# Editing a nanobody against a Bacillus Aha1 family protein

The target is an Activator of Hsp90 ATPase 1 family protein from Bacillus.

Target sequence: MIAEIRKLTDGYIVKFERQFPYTAEEVWSVLTENSSFINIDILECQLNSVLEFTWDKDRVRFEIHNEENGTLLLLKEYIHELTDHTPRDVAGWHICLNLFSFVLEGEEKEFSKDEWQQWFEIYKDKIHEVRG

Starting nanobody, numbered sequentially along the chain: EVQLQASGGGLVQPGGSLRLSCAASGITLNFYVMSWYRQAPGKQREVVATIDFFGYANYQDSVEGRFTISRDMAKNTVYLQMNSLKPEDTAVYFCNALYIFGIGDDYWGQGTQVTVSS

All structures and binding changes here are computed predictions, not measurements.

## 1. What does F101E do in CDR3?

The binder's F101 rests against target W55, D89, G92 and W93. Swapping it for glutamate is predicted to be very damaging, so the starting design remains the running best. The variant cannot be placed reliably, plausibly because a negative charge suits neither the tryptophans nor acidic D89.

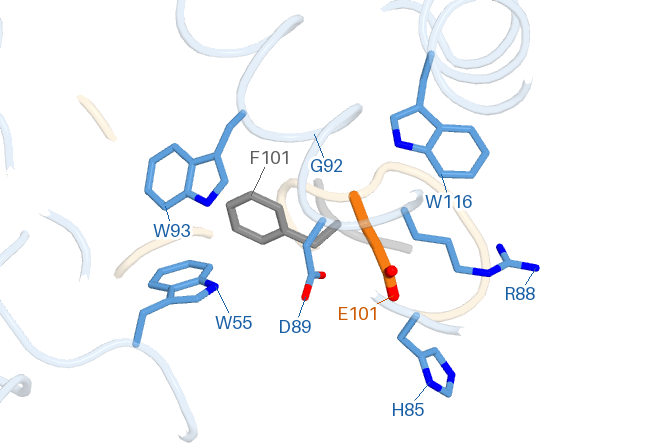
F101E near target W55, D89 and W93, with the old side chain gray, the new one orange and target residues blue. In every panel, a dashed line is a polar contact in that particular model; the description keeps to bonds found in a majority of the models.

## 2. How does N30F/F53S fare?

In CDR1, N30 hydrogen-bonds to the target backbone at S36 and I38. In CDR2, F53 touches target S36 and C96, while its backbone bonds to N34 and S36. Predicted binding is weaker, and both edits are dropped. No dependable structure emerges, though lost hydrogen bonds or lost hydrophobic contact could be responsible.

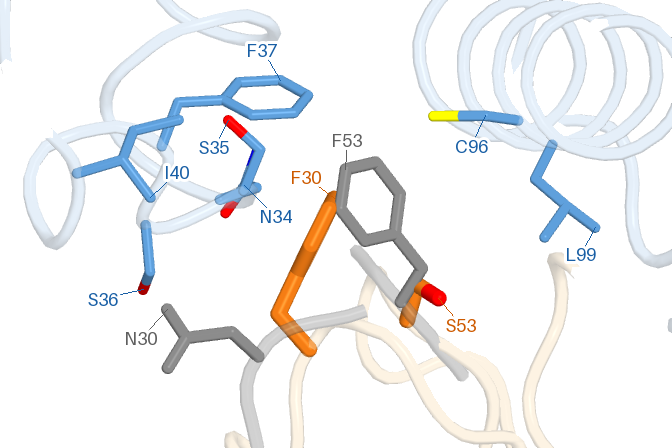
N30F/F53S beside target N34, S36 and C96.

## 3. What comes of A57H/I100F?

Binder A57 has no lasting target contact, whereas I100 meets target F111 and forms a backbone hydrogen bond to W116. The pair is predicted to weaken binding and is discarded. Its placement is uncertain, so crowding by the phenylalanine is only a guess.

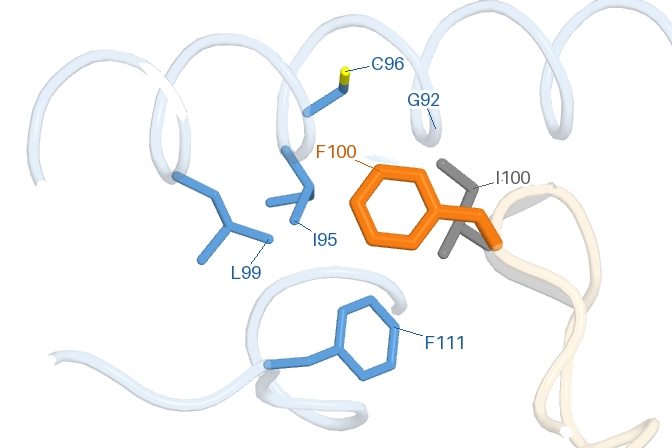
I100F among target G92, I95 and F111.

## 4. Does I103T change anything?

In CDR3, I103 leans on target W116. Threonine is predicted to be advantageous, giving a new running best.

T103 lies against target H85, binder L98 and I100 settle onto target W116, and I100 also reaches target G92. Binder N30 loses its packing against target S36. The smaller, more polar residue may let CDR3 seat more closely.

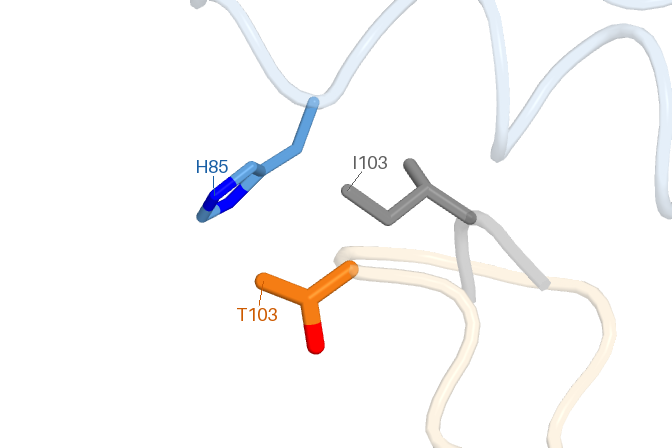
I103T beside target H85, with the old binder laid onto the new pose.

## 5. What about F54Y/G102S?

Binder F54 contacts target C96 and F100, and the backbone of binder G102 hydrogen-bonds to target D89. This round is predicted to be damaging and is not kept.

Y54 touches more of the target and bonds to its C96 backbone. However, S102 loses the D89 bond, and binder L98 and I100 give up their recently gained packing. Disturbing CDR3 may outweigh whatever the tyrosine adds.

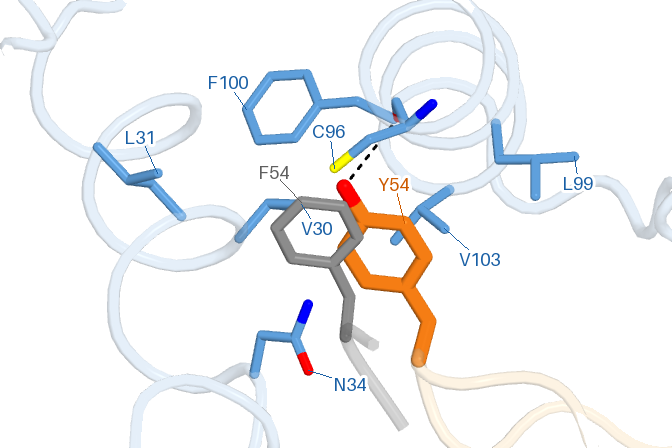
F54Y among target C96, L99, F100 and V103.

## 6. How does CDR2 respond to F53L/N58S?

Binder F53 sits on target C96 with a backbone bond to S36, and binder N58 touches target E110. Predicted binding is stronger, and both edits join the running best.

L53 preserves those contacts, S58 adds a hydrogen bond to target E110, and binder F31 regains target W93. The salt bridge from binder D106 to target K113 disappears. Leucine may fit more easily, but this round cannot separate the edits.

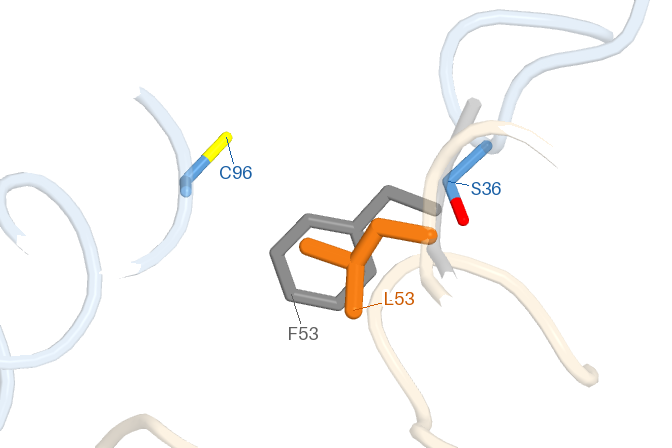
F53L next to target S36 and C96.

## 7. What follows from F31Y/I100V?

Binder F31 nestles among target S36, F37, W55 and W93, while binder I100 spans target G92, I95, F111 and W116. The edits are predicted to weaken binding sharply, and neither stays.

Y31 retains only W55, and V100 no longer reaches I95. A hydroxyl may be unwelcome in the aromatic cluster, and the shorter valine may leave a gap.

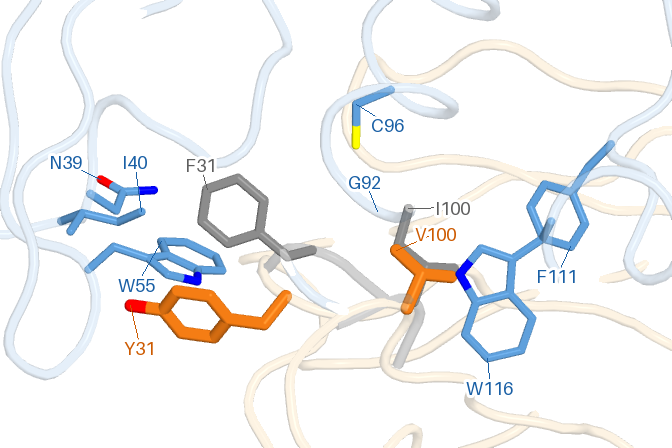
F31Y/I100V with target W55, G92, F111 and W116.

## 8. Where does G55N/Y56T lead?

In CDR2, G55 grazes target N34, and Y56 lies along target E108 and K109. Together the edits are predicted to strengthen binding, and they enter the running best.

N55 still just brushes N34, T56 skims target V103, K109 and E110, and binder S58 loses its hydrogen bond. These contacts do not explain the gain.

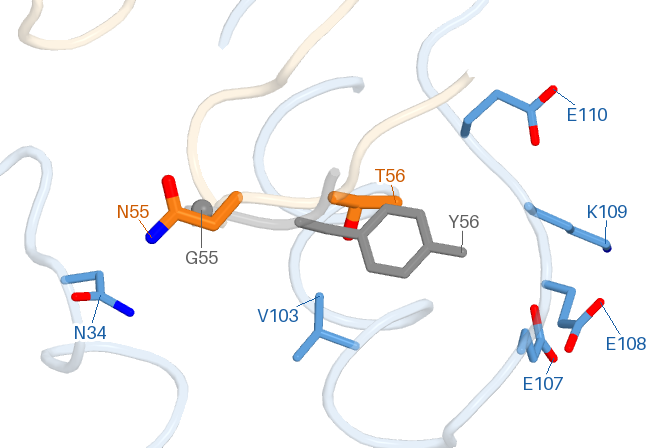
G55N/Y56T near target N34, V103, E108 and K109.

## 9. What is the effect of N55D/Y99G?

Both binder residues make only glancing contact, N55 with target N34 and Y99 with target W55 and W116. Predicted binding is much weaker, so the running best stands.

D55 stays peripheral and G99 has no lasting partner. Binder F31, L98 and T103 lose target S36, W116 and H85, respectively. Y99 may support CDR3's shape, though the new charge could also matter.

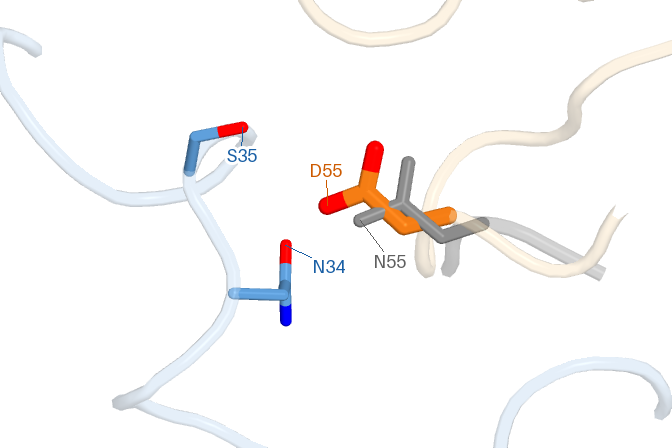
N55D beside target N34 and S35.

## 10. Does the reversal S58N matter?

Binder S58 rests against target E110. Restoring asparagine is predicted to be tolerated, with essentially no change, and the running best keeps serine.

N58 touches and hydrogen-bonds to E110, so either small polar residue seems to serve. That points to F53L as the likelier source of round 6's gain, although neighboring residues have since changed.

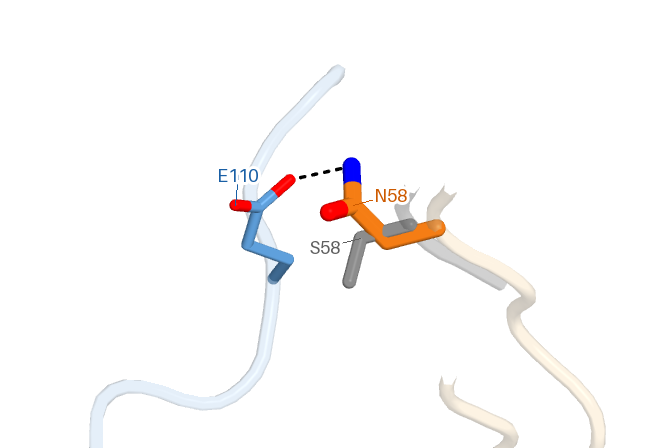
S58N next to target E110.

## 11. How does D52W/L53F play out?

Binder D52 contacts target L99, and binder L53 meets target C96 with a backbone bond to S36. The combination is predicted to be damaging and is set aside.

W52 spreads across target I95, L99 and F111, while F53 loses the S36 bond. Binder D106 regains its salt bridge, but binder E64 nears the like-charged target E108. The added bulk may shift the nanobody unfavorably.

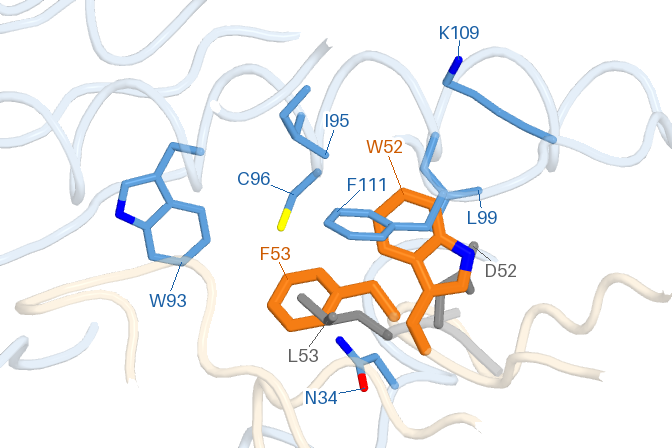
D52W/L53F among target I95, C96, L99 and F111.

## 12. What does D52S do alone?

The binder's D52 again starts against target L99. With serine, predicted binding is weaker, so aspartate stays. S52 only skims target L99 and F111. Perhaps this position prefers an intermediate size, although tryptophan was never tried alone.

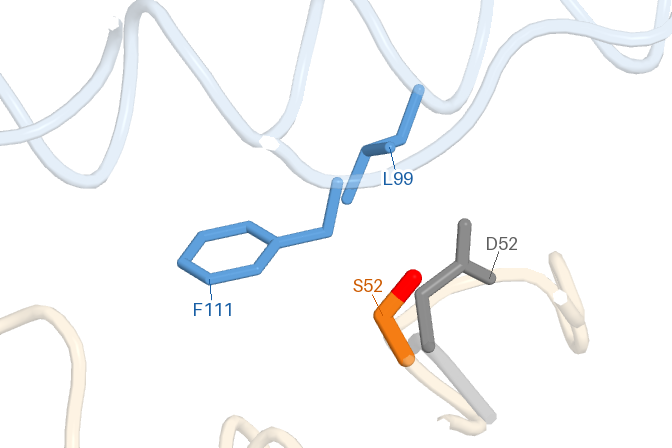
D52S near target L99 and F111.

## 13. What happens with V33R?

In CDR1, V33 sits against target F111. Arginine is predicted to weaken binding greatly and is rejected. The complex has no trustworthy arrangement, probably because a long, charged side chain fits poorly in this hydrophobic spot.

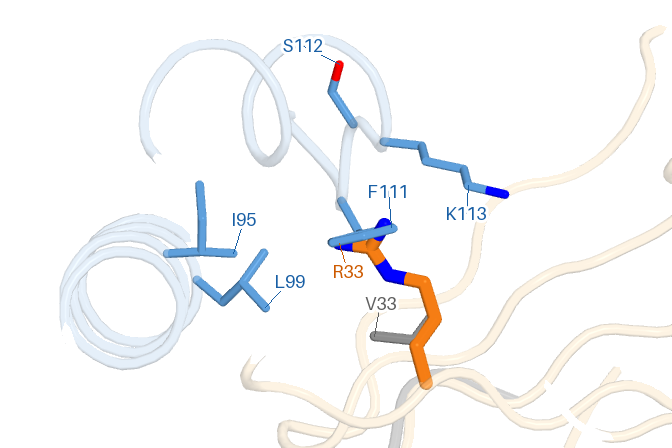
V33R near target I95, L99 and F111, with the variant laid onto the earlier design's pose.

## 14. How does F31A/Y99I compare?

Binder F31 engages target S36, F37, W55 and W93, while binder Y99 brushes target W55 and W116. Predicted binding is far weaker, leaving the running best unchanged.

A31 keeps only W55, I99 grazes target R88 and W116, and binder N30 loses its bonds to the target backbone. Alanine probably underfills the aromatic cluster, though Y99I may share the blame.

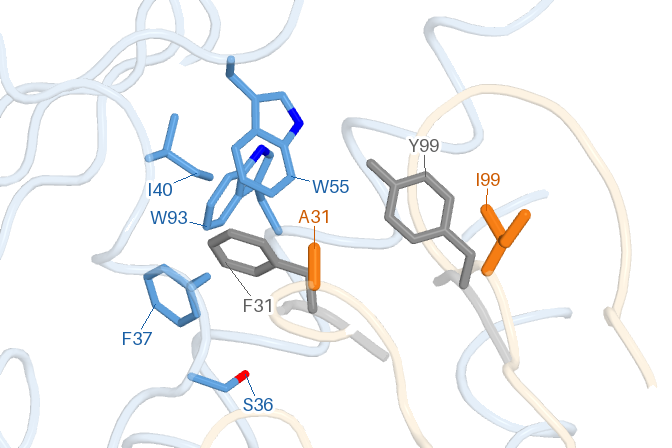
F31A/Y99I with target F37, W55 and W93.

## 15. What does Y99M/G102I bring?

Binder Y99 has only light contact with the target, and binder G102 makes its backbone bond to target D89. The pair is predicted to be severely damaging and is dropped.

The nanobody adopts a different pose, with both new residues on target C96. I102 also touches target F100 and bonds through its backbone to N34 and S35. The original loop shape may need glycine's small size or flexibility.

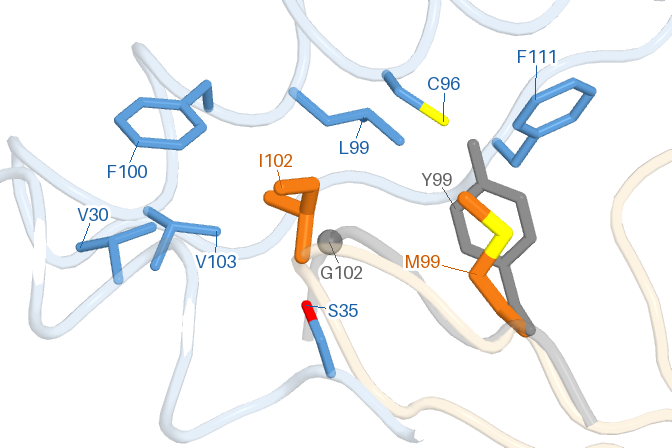
Y99M/G102I near target S35, C96 and F100, with the old binder laid onto the new pose.

## 16. How does CDR3 take I100R/F101Y?

Binder I100 lies among target G92, I95, F111 and W116, and binder F101 among target W55, D89, G92 and W93. These edits are predicted to weaken binding substantially, and neither is kept. No reliable placement results, but burying a charge and a hydroxyl in largely nonpolar surroundings is likely costly.

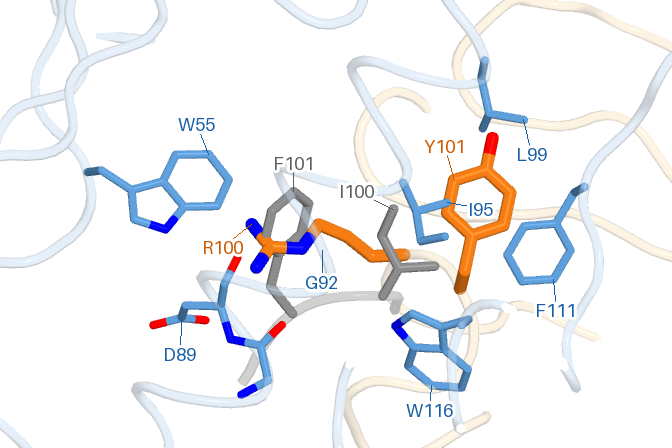
I100R/F101Y near target W55, I95 and W116, with the variant laid onto the earlier design's pose.

## 17. What results from L98M/Y99E?

Binder L98 touches target F111 and W116, while binder Y99 grazes target W55 and W116. Predicted binding is much weaker, and the running best holds.

M98 trades W116 for target K113, E99 finds no steady partner, and binder I100 loses its packing against W116. CDR1's contacts shift too. Either edit could be unsettling CDR3.

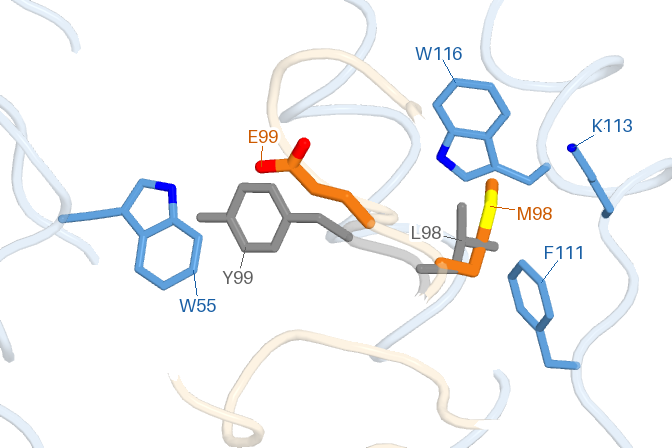
L98M/Y99E with target W55, F111, K113 and W116.

## What this target wants

The best design comes from round 8 and carries F53L/G55N/Y56T/N58S/I103T. Its predicted binding is far stronger than the starting design's, and its interface is modelled with confidence.

Final sequence: EVQLQASGGGLVQPGGSLRLSCAASGITLNFYVMSWYRQAPGKQREVVATIDLFNTASYQDSVEGRFTISRDMAKNTVYLQMNSLKPEDTAVYFCNALYIFGTGDDYWGQGTQVTVSS

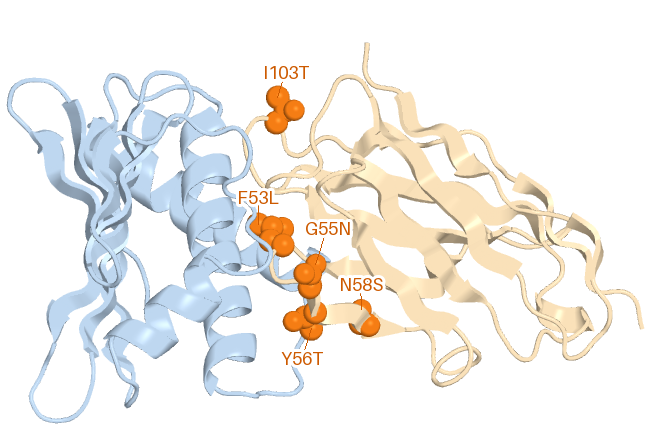
The final complex, with the target pale blue, the binder pale orange and side chains that differ from the start as orange spheres.

The predictions favor a hydrophobic core. Phenylalanines at binder positions 31 and 101 meet target W55 and W93. The binder's aliphatic V33, L98 and I100 cover target F111, with the latter two reaching W116. Binder L53 and F54 lie on the target helix around C96.

Around that core, the favored binder has N30 bonding to the target backbone, aspartate at 52, G102 bonding to target D89, and threonine at 103 beside target H85. Position 58 accepts serine or asparagine, and N55 with T56 is favored as a pair. Binder Y99 seems worth keeping despite its light contact, since every replacement comes with much weaker predicted binding, though always alongside another edit.

The predictions argue most clearly against putting charge in the core, as in V33R and F101E. Paired edits also suggest caution about resizing binder residues 31 and 100 or giving 102 a side chain.